Researcher: An exposed valine, ringed by both antibody chains, marks the site on our target, a stress-response A/B barrel domain-containing protein.

The target sequence is: MVKHIVMWKLKEEAEGKTKKENAEIIKNSLESLKNKISEIVEIEVGINWNDSDAAYDVVLYSVFNTREDLDSYQVNPHHVEAAGYIKKVVESRIVADYDK

The starting Fv is: VH: EVQLVQSGAEVKKPGESLKISCKGSGYDFDTSIIGWVRQMPGKGLEWMGMILHLPDYIRYSPSFQGQVTISADKSITTAYLQWSSLKASDTAMYYCARYDVLSGKYRYSPWGQGTLVTVSS VL: DIVMTQTPLSSPVTLGQPASISCRSSQSVVNSAGDTLLSWLQQRPGQPPRLLIYKASNRASGVPDRFSGSGAGTDFTLKISRVEAEDVGVYYCMQNVRVRVTFGGGTKVEIK

Co-folded model of the target and the binder:
């Protein structure tokens, strides 16, 4: 199994929307990929309530069977489309990929 | 319309560094894969790796992992292939090619004109 | 890796006669959406590769209709119905069903 974890800090306002509104858009668009991308074993997007300086705003937790399945997910048209919007509203991004 | 223009031919010595470029125009750089392909003299095509700017994703063929670095500069719509220390066996023609993820055509087109790299002692 | 095996390695043909090139993949090149991710490239002498056929049978823009692709699953064919002098070069099949692309070994077409 492969875990793909991503955290984003969002801009306070972007694309005519607030940080809160954009967090919900990201959650809905990424979680909807479960029905569109067969390689996804599990997908969950959390919206962080902690507002400390170290806190990020949104977290993706996702699971794939193999590293090749993660690769296919990354270049899937539905994922790339979602990533396009996320890029417009994101201030910073960090990622961790690991086998388990 | 859609174009990939590669940097010019290079003549280098073993041990030197090199960074070659592939400048794209006429397409959305963010949602296109730029792949790099090696062709050794008189040989076939070998896929080296690729970069997709969104979602900031790079993958290498196992044969090239750790041998080259692929990168991009979105501000000038340019992908790069670079070596920290060239070997004579790096003498080859290098191509870039574009794959539009969102088109639904699932194809690499166009191809750059190629960059000849010659490494000799 | 998905191994792409091309035959023949060399195809000398008389001008105006047909040529046929075979490509076999070691695994299916059909993605989860049901698309066949098999392409044919042409490389004329001294030139970069050029896309001829994508998704097994679709001609790329500007490719003459004498070029046709067919096949399914793991067995594919590129045909040139009437070879012209400008068709001299090396033809490659390639798959991108995986992120890691692989190519066939190439088939040299030449006029005899």
């Amino acid at each position: 199994m492969v875990k793909h974890i991503v955290m984003w800090k969002l801009k306070e306002e972007a694309e005519g929307k607030t940080k809160k509104e954009n967090a919900e858009i990201i959650k809905n668009s990424l979680e909807s990929l479960k029905n569109k991308i067969s390689e996804i074993v599990e997908i969950e997007v959390g919206i962080n309530w902690n507002d400390s300086d170290a806190a990020y705003d949104v977290v993706l937790y996702s699971v794939f069977n193999t590293r090749e399945d993660l690769d296919s997910y990354q270049v899937n048209p539905h994922h790339v489309e979602a990533a396009g919007y996320i890029k417009k509203v994101v201030e910073s991004r960090i990622v961790a990929d690991y086998d388990k | 319309e859609v174009q990939l223009v590669q940097s010019g031919a290079e003549v280098k010595k073993p041990g030197e560094s090199l960074k070659i470029s592939c400048k794209g125009s006429g397409y959305d750089f963010d949602t296109s894969i730029i792949g790099w392909v090696r062709q050794m003299p008189g040989k076939g095509l070998e896929w080296m790796g690729m970069i997709l700017h969104l979602p900031d994703y790079i993958r290498y063929s196992p044969s090239f992992q750790g041998q080259v670095t692929i990168s991009a500069d979105k501000s000038i719509t340019t992908a790069y292939l670079q070596w920290s220390s060239l070997k004579a066996s790096d003498t080859a023609m290098y191509y870039c090619a574009r794959y539009d993820v969102l088109s639904g055509k699932y194809r690499y087109s166009p191809w750059g004109q190629g960059t000849l790299v010659t490494v000799s002692s | 890796d998905i191994v792409m095996t091309q035959t023949p390695l060399s195809s000398p043909v008389t001008l105006g006669q047909p040529a046929s090139i075979s490509c076999r993949s070691s695994q299916s090149v059909v993605n989860s959406a049901g698309d066949t991710l098999l392409s044919w490239l042409q490389q004329r002498p001294g030139q970069p590769p050029r896309l001829l056929i994508y998704k097994a049978s679709n001609r790329a823009s500007g490719v003459p209709d004498r070029f046709s692709g067919s096949g399914a699953g793991t067995d594919f064919t590129l045909k040139i119905s009437r070879v012209e002098a400008e068709d001299v070069g090396v033809y490659y099949c390639m798959q991108n069903v995986r992120v890691r692309v692989t190519f066939g070994g190439g088939t040299k077409v030449e006029i005899k």

What holds them together?

Modeller: All structures and binding effects here are predictions, not experimental findings. That valine, Val75, forms a nonpolar patch with Pro77 and Val80, while Asp71 and Glu68 form salt bridges with heavy Arg59 and light Arg98. Numbering is sequential along each chain; residues not marked heavy or light are the target's. Each trial modifies the reference, the best design so far.

Researcher: Assume heavy Leu52Trp/Arg59Tyr is introduced. Is binding predicted to drop?

Modeller: Yes, sharply. In the reference these positions contact Val75 and Asp71. The variant cannot be placed reliably, so blaming bulk or lost charge is conjecture.

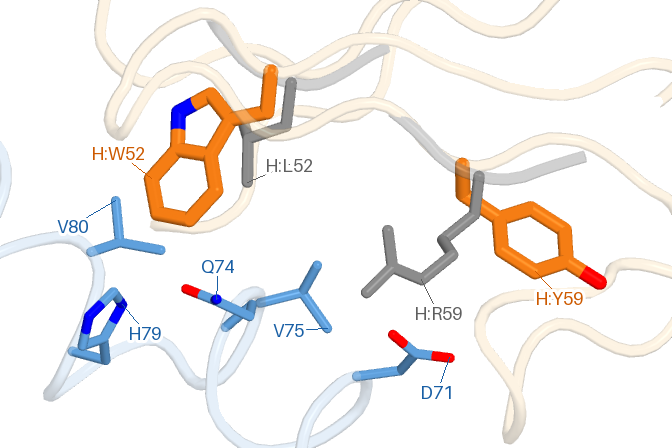
Heavy Leu52Trp/Arg59Tyr near Asp71 and Val75, with old side chains gray, new ones orange and target residues blue. Throughout, dashed lines are the polar contacts of just the one model drawn; some don't hold up in repeat predictions, and the text doesn't count them.

Researcher: Does heavy Leu54Val/Tyr106Asn weaken binding?

Modeller: No, predicted binding strengthens, making this the reference. The valine adds Ala83 to leucine's Lys87 contact, and heavy His53 gains hydrogen bonds to Lys87. The asparagine gives up tyrosine's faint touch on Pro77. Either replacement could be responsible.

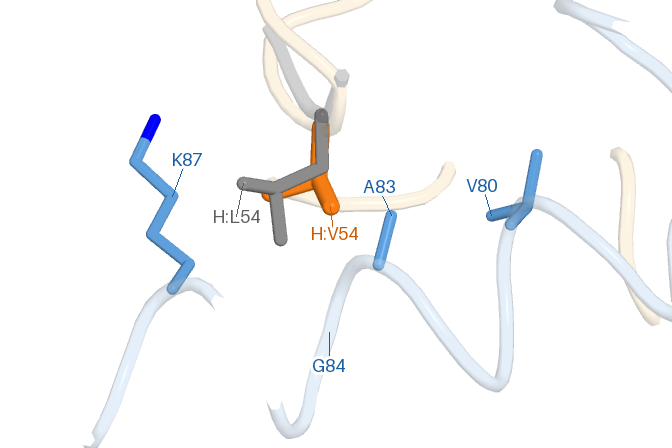
Heavy Leu54Val near Ala83 and Lys87.

Researcher: Does heavy Tyr57Leu strengthen binding?

Modeller: Yes, in the prediction, and it is kept. Tyrosine hydrogen-bonds to Asp71 and lies against it, Gln74 and Val75; leucine only grazes them. These contacts don't explain the gain.

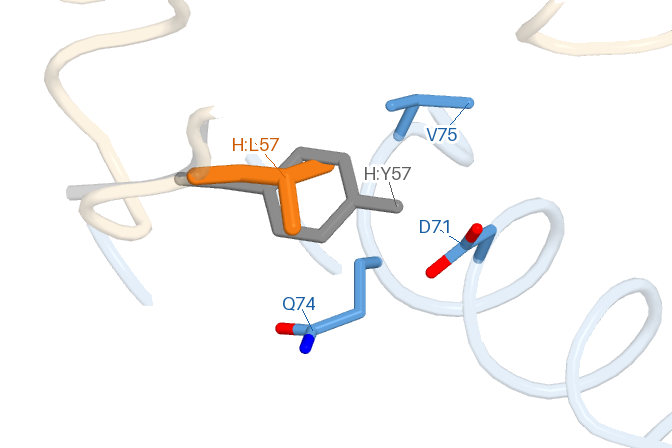
Heavy Tyr57Leu beside Asp71, Gln74 and Val75.

Researcher: Would light Arg98Asn/Val99His be preferred over the reference?

Modeller: No, the reference is predicted to bind better. Asparagine trades the Glu68 salt bridge for a Ser72 hydrogen bond, and histidine keeps Val75 but loses Asp71. Heavy-chain contacts with Val75 and Lys87 also thin out.

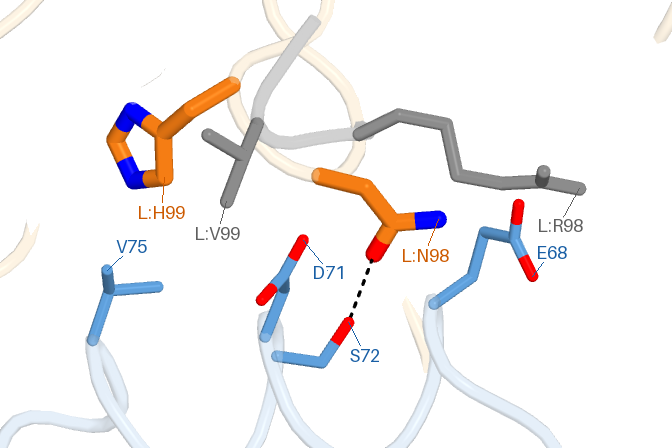
Light Arg98Asn/Val99His near Glu68, Asp71, Ser72 and Val75.

Researcher: Suppose heavy Leu52Ile/Arg59Asn is introduced. What happens?

Modeller: Probably little change in modelled binding. Isoleucine only brushes Val75, and light Val99 loses its contact there. Asparagine hydrogen-bonds to Asp71, perhaps standing in for the salt bridge.

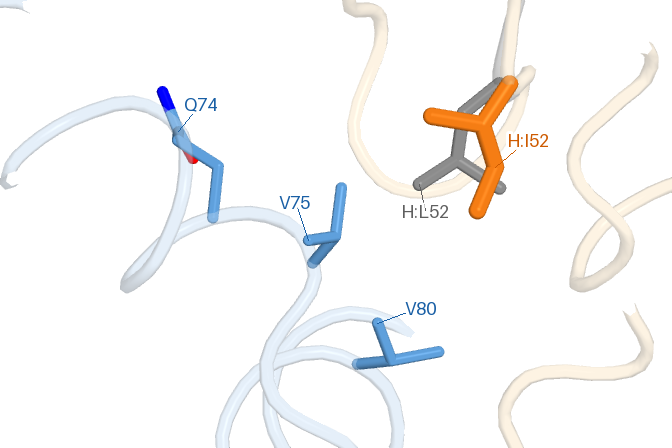
Heavy Leu52Ile near Gln74, Val75 and Val80.

Researcher: Does heavy Arg59Gly/Leu102Val improve binding, or is it a liability?

Modeller: It's a predicted liability. Glycine gives up the Asp71 salt bridge, while the shorter valine loses Pro77 and scarcely reaches Val80. Either loss could matter.

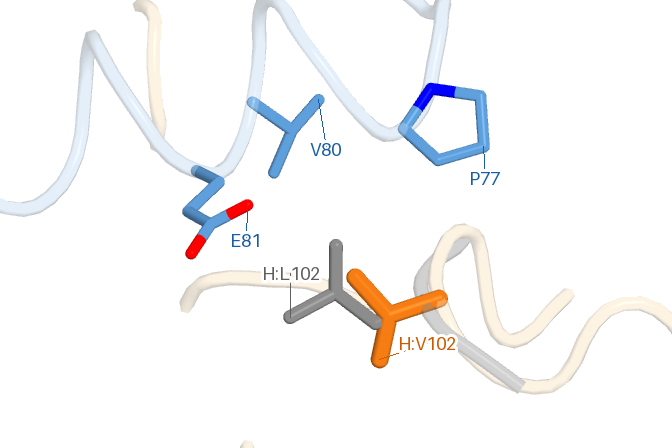
Heavy Leu102Val near Pro77, Val80 and Glu81.

Researcher: Assume the reversion heavy Val54Leu. Is binding predicted to drop?

Modeller: Yes. Leucine rests against Lys87 instead of Ala83, and heavy His53 loses its packing and backbone hydrogen bond with Lys87. This suggests valine contributes to the earlier paired gain.

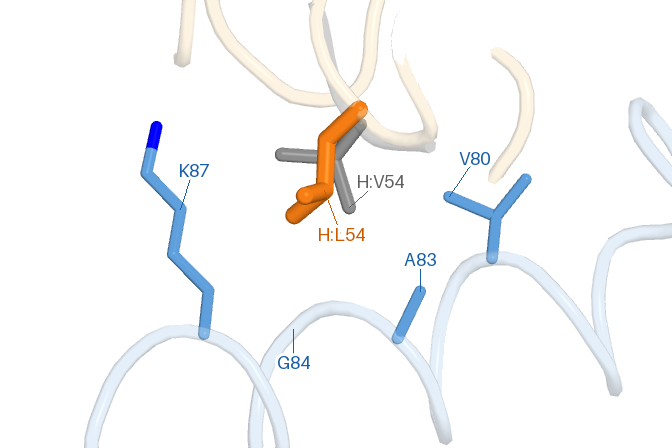
Heavy Val54Leu beside Ala83 and Lys87.

Researcher: Does light Val99Trp weaken binding?

Modeller: Yes, it is expected to. Tryptophan adds a hydrogen bond to Asp71 but abandons Val75, possibly a poor trade for nonpolar packing. Lys87 also loses packing from heavy His53 and approaches the like-charged heavy Lys74.

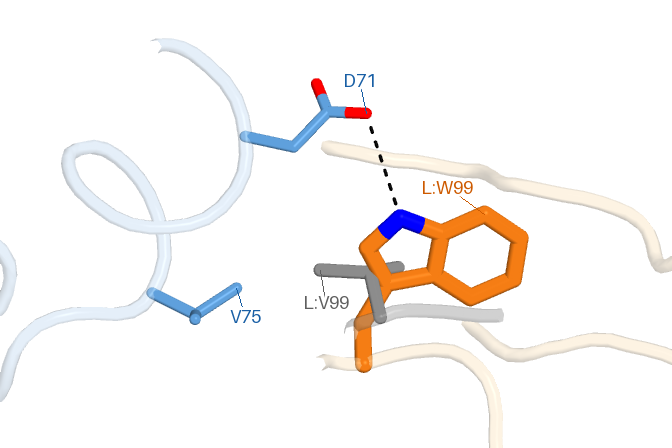
Light Val99Trp beside Asp71 and Val75.

Researcher: Does heavy Asp30Glu/Pro55Ile strengthen binding?

Modeller: Yes, computed binding improves, and this becomes the reference. Glutamate just reaches Lys87, where aspartate has no lasting contact. Isoleucine keeps proline's Gln74 and His79 contacts and adds a backbone hydrogen bond to Arg93, though heavy His53 loses its hold on Lys87. Removing proline frees the backbone, which may help, but neither replacement is tested alone.

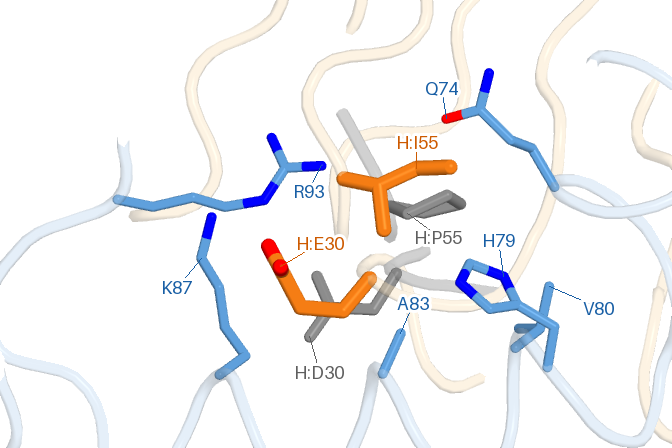
Heavy Asp30Glu/Pro55Ile near Gln74, His79, Lys87 and Arg93.

Researcher: Would heavy Glu30Thr/His53Glu be preferred over the reference?

Modeller: No; neither is predicted to bind better. Both old residues skim Lys87. Threonine loses that touch, while the new glutamate forms a salt bridge there, perhaps offset by heavy Lys74 approaching the same lysine.

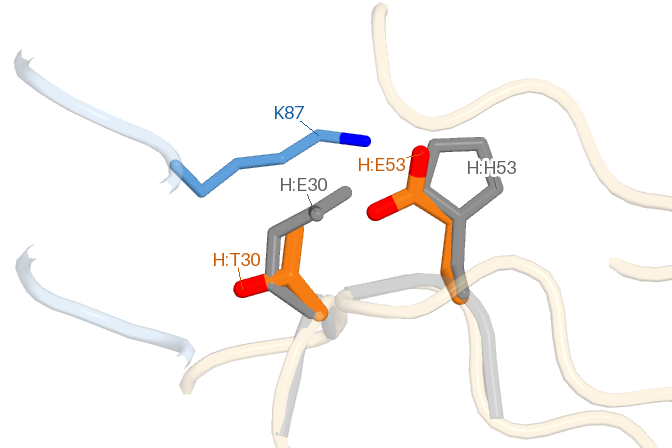
Heavy Glu30Thr/His53Glu near Lys87.

Researcher: Suppose heavy Ile55Arg is introduced. What happens?

Modeller: Modelled binding probably weakens. Arginine keeps His79 and reaches Ala83, but loses Gln74 and the backbone hydrogen bond to Arg93. It now lies against Arg93, and repulsion between their positive charges may outweigh renewed hydrogen bonds from heavy His53 to Lys87.

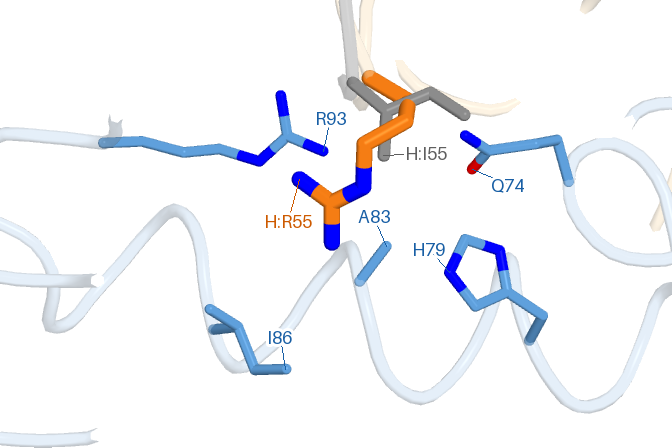
Heavy Ile55Arg near Gln74, His79, Ala83 and Arg93.

Researcher: Is heavy Arg59Thr/Leu102Ile an improvement or a liability?

Modeller: A liability, by prediction. Isoleucine preserves leucine's contacts with Pro77, Val80 and Glu81, whereas threonine lets go of Asp71. The missing salt bridge is the likelier cause, though this trial doesn't isolate it.

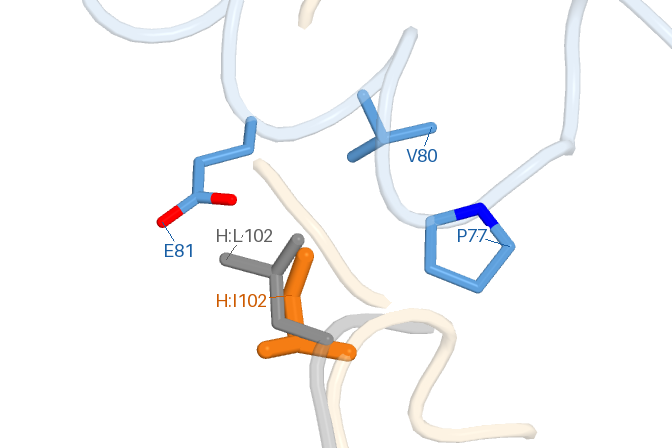
Heavy Leu102Ile beside Pro77, Val80 and Glu81.

Researcher: Assume heavy Val54Trp/Ile55Leu. Is binding predicted to drop?

Modeller: Yes, steeply. Tryptophan exchanges Ala83 for Gly84 and gains a backbone hydrogen bond to Lys87; leucine loses the one to Arg93. Heavy Leu52 leaves Val75 and heavy Leu102 leaves Glu81, suggesting the pair unsettles the wider fit.

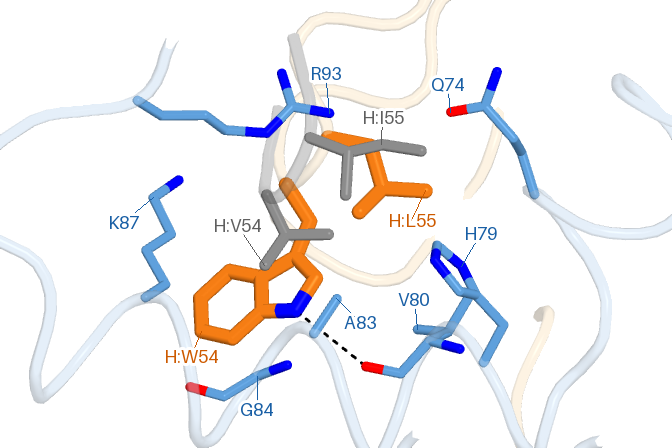
Heavy Val54Trp/Ile55Leu near His79, Gly84, Lys87 and Arg93.

Researcher: Does heavy Arg107Ala weaken binding?

Modeller: No, predicted binding looks unaffected, and the reference stands. Neither side chain engages the target consistently.

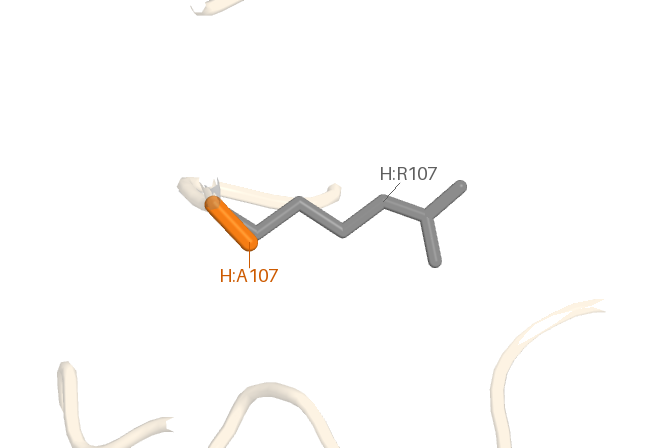
Heavy Arg107Ala, with no target residue close enough to draw.

Researcher: Does heavy Val54Leu strengthen binding in the current reference?

Modeller: No, computed binding stays about the same, so valine remains. Leucine adds Val80 and Gly84 to the Ala83 and Lys87 contacts, but heavy Ile55 loses its Arg93 hydrogen bond. These may cancel; leucine's earlier penalty apparently depends on its surroundings.

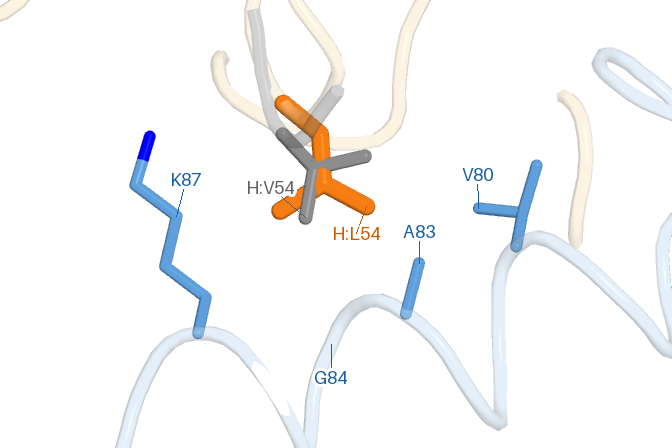
Heavy Val54Leu near Val80, Ala83, Gly84 and Lys87.

Researcher: Would heavy Val101Tyr be preferred over the reference?

Modeller: No, the reference is predicted to bind far better. Tyrosine retains Pro77 and Val80 and adds Val75, but heavy Leu102 loses Val80 and Glu81. The ring may crowd its neighbour off the helix.

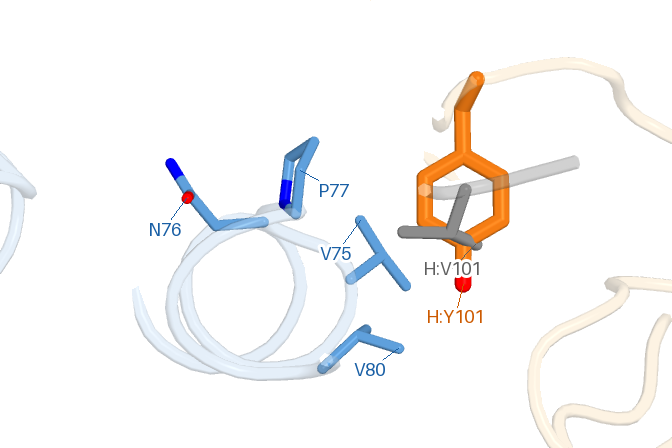
Heavy Val101Tyr near Val75, Pro77 and Val80.

Researcher: Suppose heavy Thr31Asp/Leu57Ser is introduced. What happens?

Modeller: Binding is expected to weaken greatly, despite new hydrogen bonds elsewhere. Aspartate takes threonine's place against Val80, serine keeps little of leucine's Gln74 contact, and heavy Val54 loses Lys87. A charge against nonpolar Val80 and reduced packing are both plausible costs.

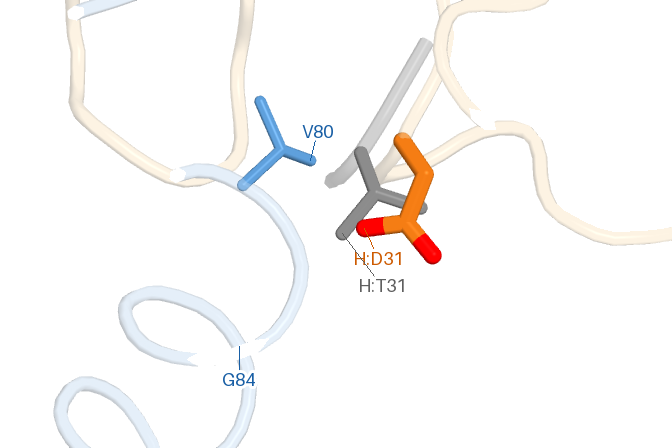
Heavy Thr31Asp near Val80 and Gly84.

Researcher: Does heavy Val54Asp/light Val99Tyr improve binding, or is it a liability?

Modeller: It's a large predicted liability. Aspartate forms a salt bridge with Lys87 but loses Ala83, tyrosine keeps Asp71 but loses Val75, and heavy Ile55 loses its Arg93 hydrogen bond. The new charge pair apparently cannot compensate.

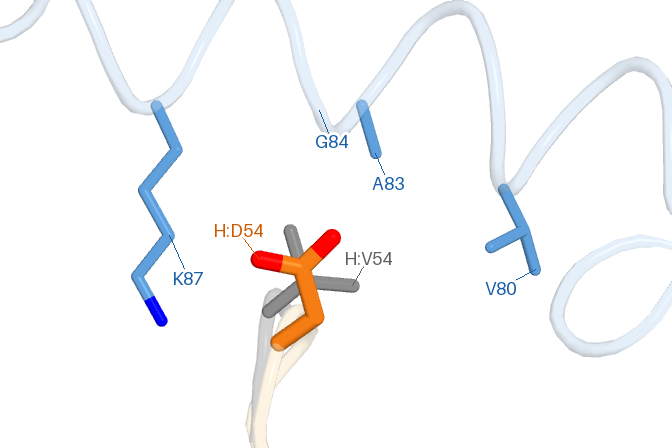
Heavy Val54Asp near Ala83 and Lys87.

Researcher: Which design is best overall?

Modeller: The one carrying heavy Asp30Glu/Leu54Val/Pro55Ile/Tyr57Leu/Tyr106Asn, with the light chain unchanged. It is predicted to bind far better than the start, with a confidently modelled interface.

Its sequence is: VH: EVQLVQSGAEVKKPGESLKISCKGSGYDFETSIIGWVRQMPGKGLEWMGMILHVIDLIRYSPSFQGQVTISADKSITTAYLQWSSLKASDTAMYYCARYDVLSGKNRYSPWGQGTLVTVSS VL: DIVMTQTPLSSPVTLGQPASISCRSSQSVVNSAGDTLLSWLQQRPGQPPRLLIYKASNRASGVPDRFSGSGAGTDFTLKISRVEAEDVGVYYCMQNVRVRVTFGGGTKVEIK

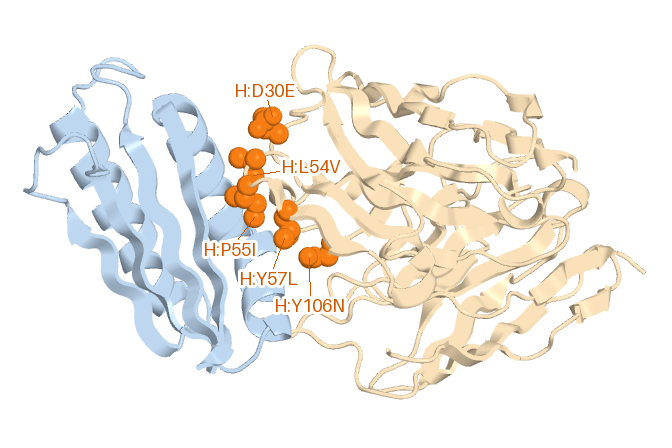
The final complex, target pale blue and binder pale orange, with side chains that differ from the start as orange spheres.

Researcher: What does this target want from a binder?

Modeller: The predictions favor modest aliphatic side chains across the helical face: heavy Ile33, heavy Leu52 and light Val99 around Val75; heavy Val101 and heavy Leu102 over Pro77 and Val80; heavy Val54 at Ala83; and heavy Ile55 and heavy Leu57 by Gln74. Uncharged heavy Thr31 also covers Val80. At the acidic edge they favor keeping light Arg98 for Glu68 and a polar partner for Asp71, either heavy Arg59 or possibly asparagine.

They disfavor large aromatics in place of heavy Val101 or light Val99, and positive charge beside Arg93. Paired replacements cast less certain doubt on tryptophan in place of heavy Leu52 or heavy Val54, and on aspartate near Val80 or Ala83. An extra hydrogen bond or salt bridge is no dependable route to better predicted binding, especially when it costs existing packing.